# Reading a nanobody interface, one substitution at a time

Target, a thioredoxin-like fold domain-containing protein from Sphingobacterium: MVFSESLPRKGEIMLVFYDPGCSHCQELAQEISTNLNKFTDTSIYFICMQDKAHIKGFINMFGKSLSGQPNVSFWRDPGTEFFEKFLPDNYPATYFYDAASRTLIRSLQGESTISAMF

Starting binder, a nanobody, with both chains numbered sequentially as shown: QVQLVESGGGLVQAGGSLRLSCAVSGRLSSRGSMGWFRQAPGKEREFVAGIMGSDGTTYVADSAKGRFTISRDNAKNSVYLQMDSLKPEDTALYYCAAKERVRGGDGVTTGIEYYWGQGTQVTVSS

Computed backbone of the complex, before any changes:
Amino acid sequence: MVFSESLPRKGEIMLVFYDPGCSHCQELAQEISTNLNKFTDTSIYFICMQDKAHIKGFINMFGKSLSGQPNVSFWRDPGTEFFEKFLPDNYPATYFYDAASRTLIRSLQGESTISAMF
Amino acid sequence: QVQLVESGGGLVQAGGSLRLSCAVSGRLSSRGSMGWFRQAPGKEREFVAGIMGSDGTTYVADSAKGRFTISRDNAKNSVYLQMDSLKPEDTALYYCAAKERVRGGDGVTTGIEYYWGQGTQVTVSS
């Protein structure tokens, strides 16, 4: 299982593997920001391999409203763990899991809109 | 109908080099994301290196960083692992891997499964 025991056990888990310099990743963050009412039962985890300064810059420019949401968090993968488990093809790589069963519901590669998610 | 074929393994002395090749055929393409994994006897399979399909960014595990380099040649539909400064701890069966996306009715990927090659043995003697 790719999750730690600290992750939620209800609703959905949304993992967003992103790169701060990627325009599609920036667009997705803004899309989620303007549609937060569609994610009330979803715990959203933005995951990045870049250093903390790049992550802070991304949040300041594209994710400021997201960082204030209790169901949204930003995480750093300092190694290669995410790539080895998922072999993502494009940024952003988005994965939805059922939190109770921890099973994959759907995933999207390179998608910058939320319309394909519903 | 899908094949990943590893080659280039063998016996080498510590400090030596080997270049592994992974030929991709069938419906798969080396243009997608690909990875190299290894499994030593009695150990779990571990990630060695990978290459991102979209932009060619490479990822190398800490145990191999600075010694191994992953690359690809899309014209030959192949992925390579250059292994330098080999150590006895690198002895393992090396696999290349690609993923198959499982799609739902809405066109969204709903599952992830890996295709694996048969592997090529690398043995590093001290």
């Amino acid at each position: 299982m790719v999750f730690s025991e600290s992750l939620p056990r209800k609703g959905e888990i949304m993992l967003v593997f992103y790169d701060p310099g990627c325009s599609h990743c920036q667009e997705l963050a803004q899309e989620i920001s303007t549609n937060l009412n569609k994610f009330t039962d979803t715990s959203i985890y933005f995951i990045c391999m870049q250093d903390k300064a790049h992550i802070k810059g991304f949040i300041n420019m594209f994710g400021k409203s997201l960082s204030g949401q209790p169901n949204v968090s930003f995480w750093r993968d300092p190694g290669t763990e995410f790539f080895e488990k998922f072999l993502p093809d494009n940024y952003p790589a988005t994965y939805f899991y059922d939190a109770a069963s921890r099973t994959l519901i759907r995933s999207l590669q390179g998608e910058s809109t939320i319309s394909a998610m519903f | 109908q899908v094949q990943l074929v590893e080659s280039g393994g063998g016996l080498v002395q510590a400090g030596g080099s080997l270049r592994l090749s992974c030929a991709v055929s069938g419906r798969l393409s080396s243009r997608g994301s690909m990875g190299w994994f290894r499994q030593a006897p009695g150990k779990e399979r571990e990630f060695v290196a990978g290459i991102m399909g979209s932009d060619g960014t490479t990822y190398v595990a800490d145990s191999a960083k600075g010694r191994f380099t992953i690359s690809r040649d899309n014209a030959k539909n192949s992925v390579y692992l250059q292994m330098d400064s080999l150590k006895p701890e690198d002895t393992a069966l090396y696999y290349c891997a690609a993923k198959e996306r499982v799609r739902g009715g809405d066109g969204v990927t709903t599952g992830i499964e890996y295709y694996w090659g048969q592997g090529t043995q690398v043995t590093v003697s001290s």

Every structure and every outcome below is computed; none of these binders has been made or tested, so all effects on binding are predictions.

## CDR2 and the first part of CDR3

What happens if two flexible glycines become long, greasy side chains? The first candidate carries Gly50→Met/Gly111→Met, one substitution in CDR2 and one in CDR3. The starting design is not placed on the target with any confidence, so neither glycine has contacts that can be trusted.

Result: the pair is predicted to be deleterious, and the starting design remains the running best. The new model is no more certain about placement, so the contacts cannot explain the loss or divide it between the two methionines.

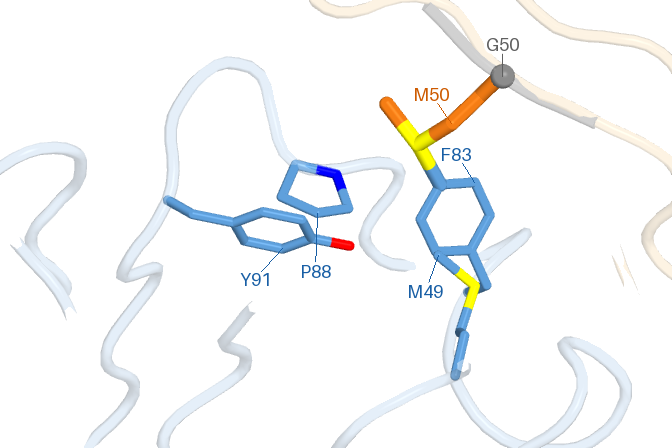
Close-up of Gly50→Met, with the old binder laid onto the new pose: old side chain gray, new one orange, and target residues Met49, Phe83, Pro88 and Tyr91 blue. Only one of the repeated predictions is pictured each time, with dashes for its possible hydrogen bonds; only those that persist from model to model count as bonds in the text.

Next, can an aromatic ring replace a positive charge early in CDR3? The substitution is Lys99→Phe. The lysine's partners are still unknown, because the running best has no reliable placement.

Result: Lys99→Phe is predicted to be deleterious and is not kept. Phe99 has no dependable contacts either. The swap removes a positive charge, which may matter, but nothing in this model shows where that charge would act.

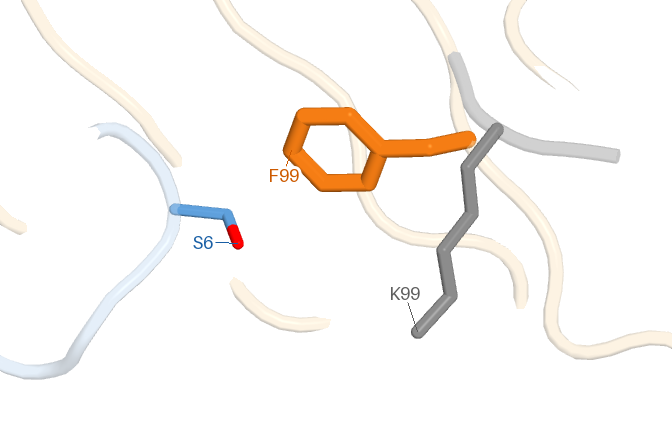
Close-up of Lys99→Phe, with the old binder laid onto the new pose and target residue Ser6 drawn.

Does CDR2 need the ring of Tyr59, or will any hydrophobic side chain do? This candidate tests Tyr59→Leu, again from a design whose contacts cannot be read.

Result: this substitution is predicted to be deleterious, so Tyr59 stays. Leucine lacks both the aromatic ring and the hydroxyl, and either loss could contribute. With no confident pose before or after, the model cannot say which.

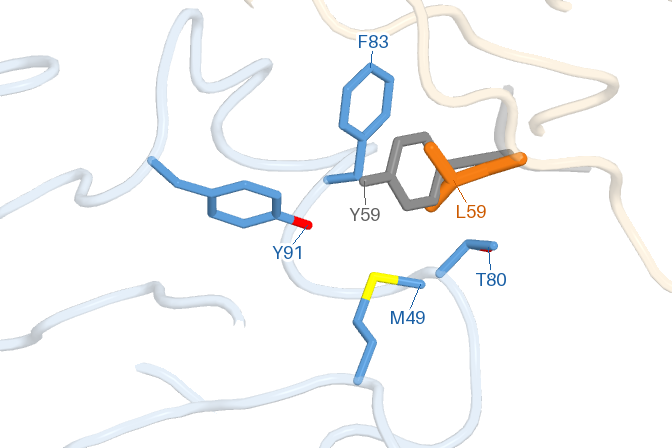
Close-up of Tyr59→Leu, with target residues Met49, Thr80, Phe83 and Tyr91 drawn.

If leucine is tried for its greasiness, what about keeping an aromatic ring and making it bigger? Here the substitution is Tyr59→Trp, and the tyrosine's contacts remain unresolved.

Result: tryptophan, too, is predicted to be deleterious, and the running best is unchanged. Trp59 gains no trustworthy contacts. Its greater bulk may be a poor fit, though that is only an inference from size.

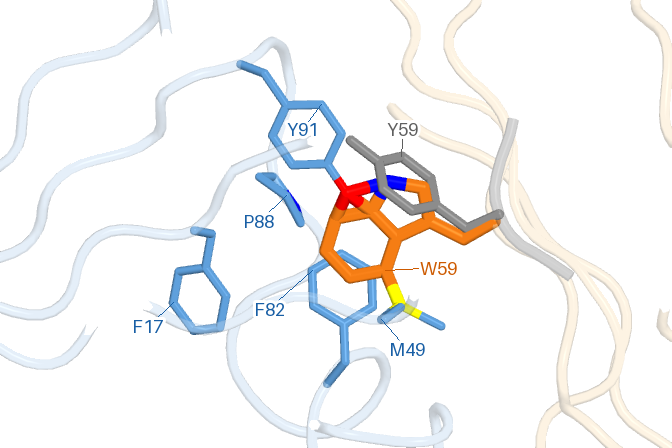
Close-up of Tyr59→Trp, with the old binder laid onto the new pose and target residues Phe17, Met49, Phe82, Pro88 and Tyr91 drawn.

How much can one extra methyl group matter? Ser54→Thr keeps the hydroxyl in CDR2 and adds a little bulk. Ser54 has no contacts that can be relied on at this stage.

Result: even this small change is predicted to be deleterious, and serine is retained. Thr54 is no better placed, so the contacts offer no explanation.

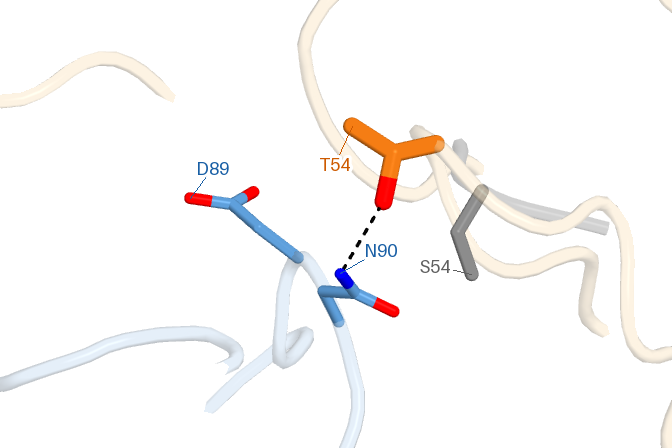
Close-up of Ser54→Thr, with target residues Asp89 and Asn90 drawn.

Could tryptophan at position 59 do better with a hydrophobic neighbor? The candidate combines Gly53→Leu/Tyr59→Trp, both in CDR2. Neither original residue has a dependable contact.

Result: the combination is predicted to be deleterious and is set aside. Trp59 fares poorly with or without Leu53. Because Leu53 is never tried alone, its own effect stays unknown, and the uncertain pose adds no clue.

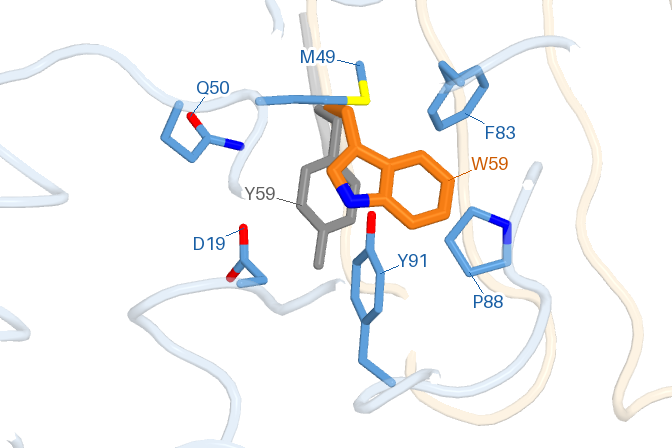
Close-up of Tyr59→Trp from the paired candidate, with the old binder laid onto the new pose and target residues Asp19, Met49, Gln50, Phe83, Pro88 and Tyr91 drawn.

What if the lysine gives way to a neutral polar residue while a hydrophobic one enters farther along CDR3? The substitutions are Lys99→Gln/Thr110→Ile. Both old residues lack readable contacts.

Result: together they are predicted to be deleterious, and neither is carried forward. Gln99 and Ile110 have no reliable contacts, and the pair cannot reveal which change is responsible. The loss of charge at position 99 is one possible cause.

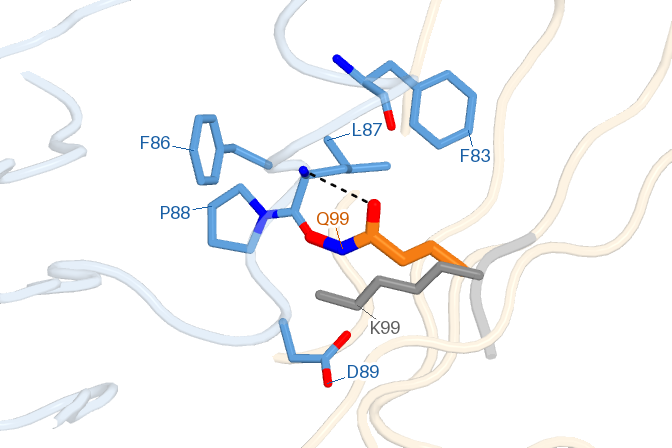
Close-up of Lys99→Gln, with the old binder laid onto the new pose and target residues Phe83, Phe86, Leu87, Pro88 and Asp89 drawn.

Position 50 returns with a different question: does an aromatic residue suit it? Gly50→Tyr is a single substitution, and the glycine's surroundings are still uncertain.

Result: Gly50→Tyr is predicted to be deleterious, leaving the starting design as the running best. Tyr50 is not confidently placed. A large side chain may crowd this position, but the contacts cannot confirm it.

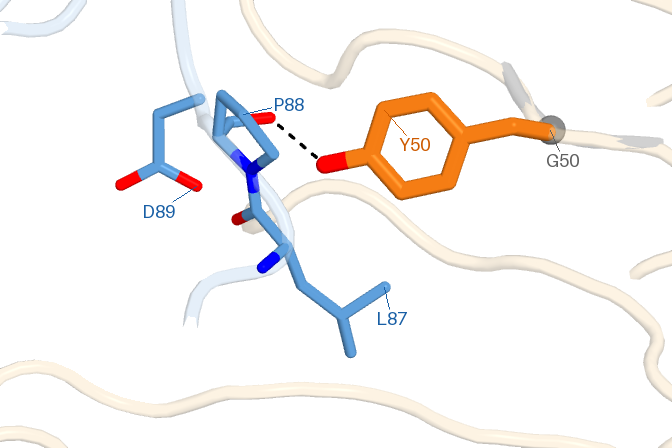
Close-up of Gly50→Tyr, with the old binder laid onto the new pose and target residues Leu87, Pro88 and Asp89 drawn.

## The middle of CDR3

Now two changes in the long third loop: can Arg101→Phe/Thr110→Gln improve the design? One replaces a positive charge with an aromatic ring; the other lengthens a polar side chain. Neither Arg101 nor Thr110 has a trustworthy contact beforehand.

Result: the pair is predicted to be beneficial and becomes the running best. The model now commits to a placement. Phe101 packs against target Tyr95, Ser107 and Gln109. Gln110 packs against target Leu104 and Arg106, shares a backbone-to-backbone hydrogen bond with Ile105, and uses its side chain to hydrogen-bond the backbone of Ser107. Both residues make contacts that plausibly help, but the gain cannot be assigned to either one.

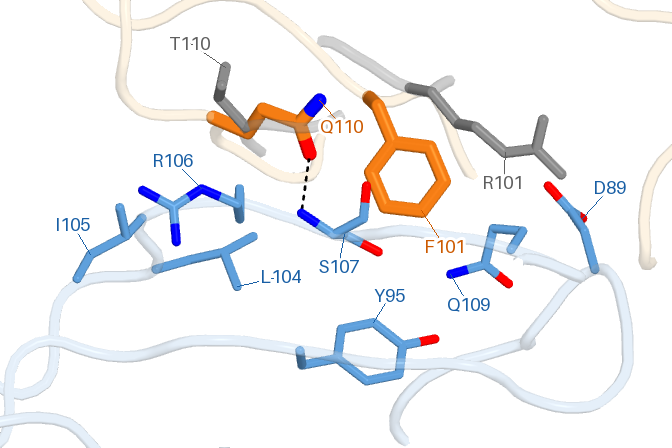
Close-up of Arg101→Phe/Thr110→Gln, with target residues Asp89, Tyr95, Leu104, Ile105, Arg106, Ser107 and Gln109 drawn.

Would a long, charged side chain next door add anything? The substitution is Thr109→Lys. In the running best, Thr109 only grazes target Leu104 and Ile105.

Result: Thr109→Lys is predicted to be neutral, so threonine stays. Lys109 makes just a light contact with target Ile105. Elsewhere in this model, binder Tyr114 packs against target Phe86 and hydrogen-bonds its backbone, yet the ranking hardly moves. Position 109 probably matters little because it touches the target so lightly.

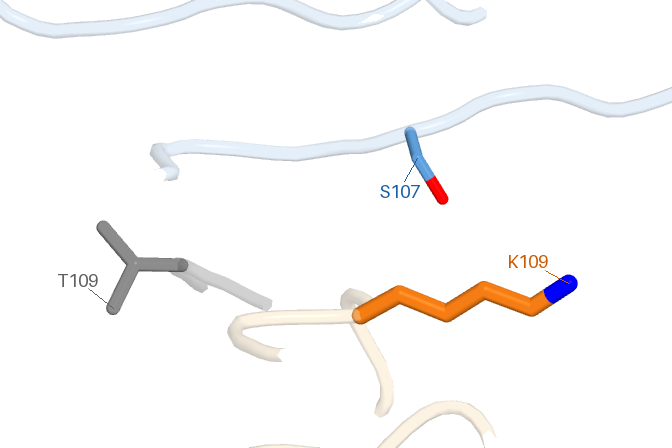
Close-up of Thr109→Lys, with the old binder laid onto the new pose and target residue Ser107 drawn.

## Residue 59 of CDR2, residues 99 and 110 of CDR3

With a confident pose in hand, does Tyr59→Leu look any different? The tyrosine can now be seen packing against target Met49 and Phe83 and hydrogen-bonding target Tyr91.

Result: the substitution is predicted to be strongly deleterious, and Tyr59 is kept. The confident placement disappears, and Leu59 has no reliable contacts. Leucine cannot supply the aromatic ring or the hydroxyl, which likely explains much of the damage.

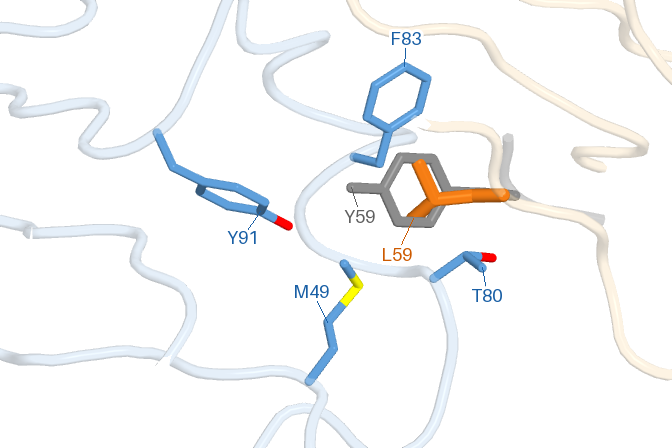
Close-up of Tyr59→Leu in the later design, with target residues Met49, Thr80, Phe83 and Tyr91 drawn.

Is Gln110 worth keeping for its hydrogen bonds, or would a hydrophobic side chain serve better? The candidate is Gln110→Ile. The glutamine packs against target Leu104 and Arg106, bonds backbone to backbone with Ile105, and reaches the backbone of Ser107 with its side chain.

Result: isoleucine is predicted to be beneficial and joins the running best beside Phe101. Oddly, Ile110 shows only light contact with target Leu104 and Ile105, while binder Tyr114 gains a side-chain hydrogen bond to the backbone of Phe86. A hydrophobic side chain is a reasonable match for Leu104 and Ile105, but the contacts alone do not account for the gain.

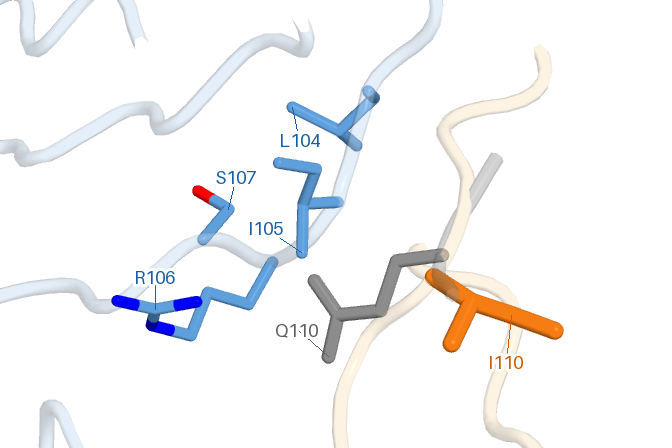
Close-up of Gln110→Ile, with target residues Leu104, Ile105, Arg106 and Ser107 drawn.

What follows from reversing a charge and shrinking a hydrophobic residue at once? This candidate has Lys99→Glu/Ile110→Ala. Lys99 packs against target Leu87, hydrogen-bonds its backbone and forms a salt bridge with target Asp89. Ile110 lightly touches Leu104 and Ile105.

Result: the pair is predicted to be strongly deleterious, and both original residues remain. Neither Glu99 nor Ala110 is confidently placed. Glutamate near Asp89 would set negative against negative, a likely contributor, although the smaller Ala110 may share the blame.

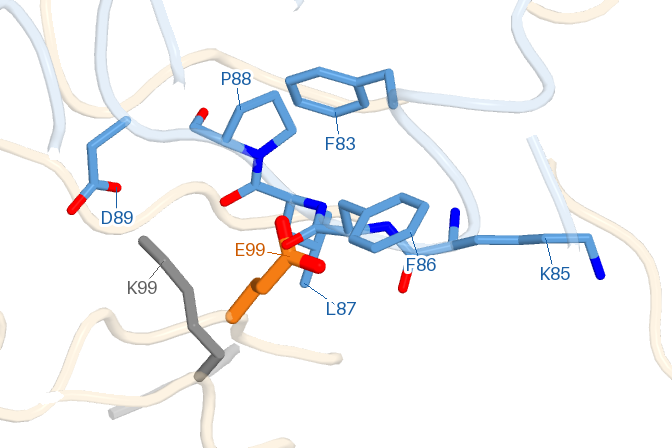
Close-up of Lys99→Glu, with the variant laid onto the earlier design's pose and target residues Phe83, Lys85, Phe86, Leu87, Pro88 and Asp89 drawn.

## Residues 101 and 114 of CDR3

Must position 101 be aromatic? Phe101→Leu keeps it hydrophobic but removes the ring. In the running best, Phe101 packs against target Gln109.

Result: the exchange is predicted to be neutral, and phenylalanine stays. Leu101 only brushes target Asp89 and Gln109. Since both side chains are hydrophobic, that shared character may be enough here.

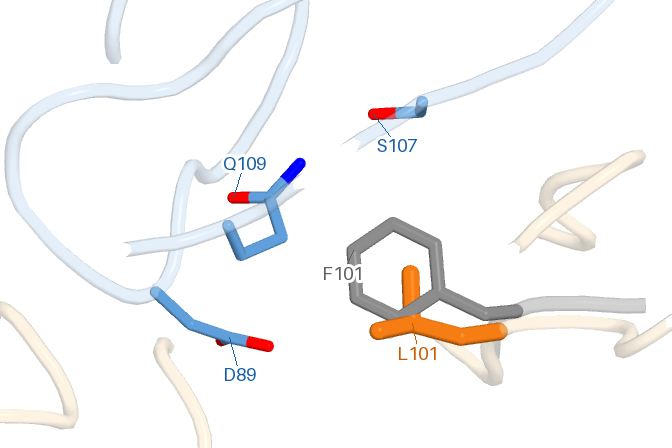
Close-up of Phe101→Leu, with target residues Asp89, Ser107 and Gln109 drawn.

What is a single hydroxyl worth? Tyr114→Phe removes one from the end of CDR3. The tyrosine's side chain hydrogen-bonds the backbones of target Lys85 and Phe86, and it packs against Phe86 and Leu87.

Result: losing the hydroxyl is predicted to be beneficial, and Phe114 enters the running best. The ring now packs against target Lys85 and Leu87, without the hydrogen bonds. A less polar ring may suit this partly hydrophobic patch better, enough to outweigh them.

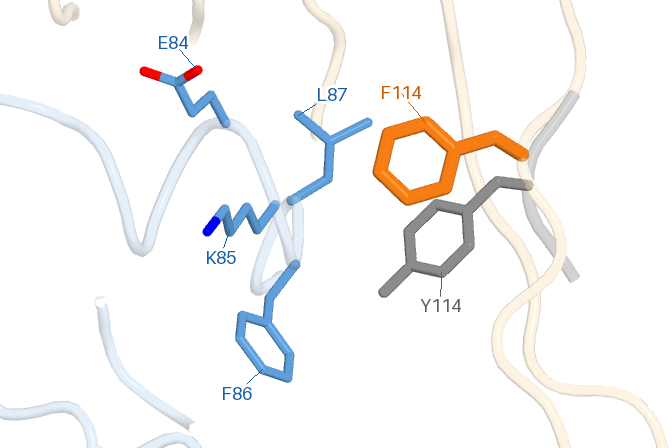
Close-up of Tyr114→Phe, with target residues Glu84, Lys85, Phe86 and Leu87 drawn.

## CDR2 and CDR1 near the target's loop

Can a large aromatic residue replace a small one that is already well bonded? The substitution is Ser54→Tyr. Ser54 shares a backbone-to-backbone hydrogen bond with target Asp89, makes side-chain hydrogen bonds to the Asp89 backbone and to Asn90, and packs against Asn90.

Result: this one is predicted to be neutral, so serine remains. Tyr54 keeps the backbone pairing with Asp89 and the packing on Asn90 but loses the other hydrogen bonds. The retained contacts may be why so little changes.

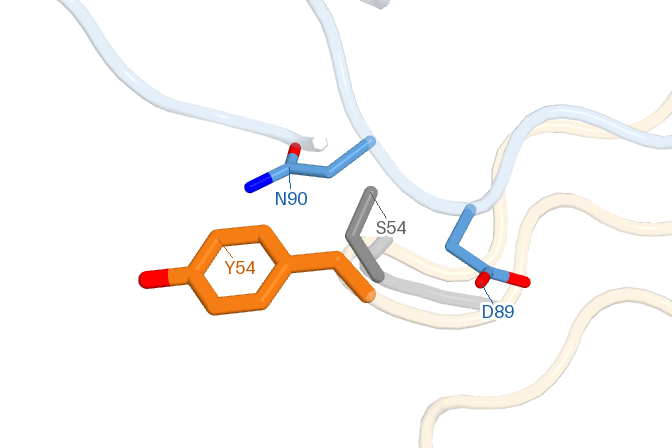
Close-up of Ser54→Tyr, with target residues Asp89 and Asn90 drawn.

Finally, what do two glycines contribute when they hardly meet the target? The candidate carries Gly32→Ser/Gly111→Arg, in CDR1 and CDR3. Gly32 lightly touches target Asp89, and Gly111 has no lasting contact.

Result: the pair is predicted to be beneficial, and both substitutions are carried forward. Ser32 still only grazes Asp89, and Arg111 has no steady contact of its own. Binder Phe101 additionally packs against target Leu104. That may help, but the direct contacts explain little, and the two changes cannot be separated.

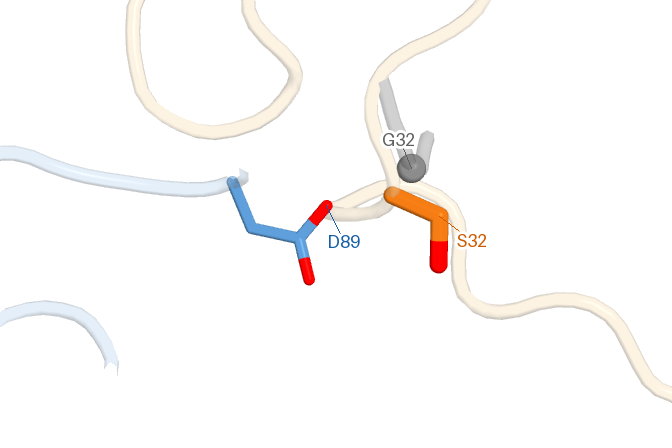
Close-up of Gly32→Ser, with target residue Asp89 drawn.

## The assembled interface

The last candidate is the overall best, predicted to be far better than the start. It carries Gly32→Ser, Arg101→Phe, Thr110→Ile, Gly111→Arg and Tyr114→Phe: QVQLVESGGGLVQAGGSLRLSCAVSGRLSSRSSMGWFRQAPGKEREFVAGIMGSDGTTYVADSAKGRFTISRDNAKNSVYLQMDSLKPEDTALYYCAAKEFVRGGDGVTIRIEFYWGQGTQVTVSS

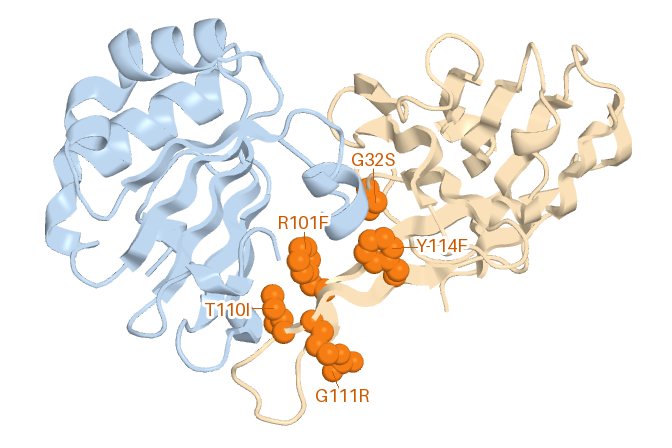
The whole final complex, with the target pale blue, the binder pale orange, and side chains that differ from the start shown as orange spheres.

## What this target wants from a binder

The predictions favor a CDR2 anchored by Tyr59, which packs against target Met49 and Phe83 and hydrogen-bonds Tyr91. Leucine and tryptophan both fare worse there, so neither greasiness nor a ring alone seems sufficient. Nearby, Met52 packs against target Phe83, Pro88, Asp89 and Tyr91. A small polar residue suits position 54, facing Asp89 and Asn90: tyrosine is tolerated, while threonine looks worse, though only in a design without a confident pose. Gly50 is best left alone, since tyrosine hurts and methionine fails alongside a second change.

At position 99, keep a positive charge for target Asp89. Phenylalanine alone is unfavorable; glutamine and glutamate also do badly, but each arrives with another substitution.

Farther along CDR3, hydrophobic side chains are favored against the target's strands and helix. Position 101 accepts phenylalanine or leucine. Isoleucine beats glutamine at 110, although it fails earlier beside Gln99, so its value may depend on context. Ile112 packs against target Phe86, Tyr95 and Leu104, and phenylalanine is preferred over tyrosine at 114. Position 109 looks permissive.

Around the edge, Ser33 meets target Phe83, Leu87, Pro88 and Asp89, while framework residues Phe37 and Phe47 pack near Glu84. None of these three, nor Met52 or Ile112, is varied here, so their importance is inferred from contacts alone. Ser32 and Arg111 are favored as a pair, with their separate contributions still open.

Above all, the predictions advise against removing the Tyr59 anchor or placing a negative charge opposite Asp89.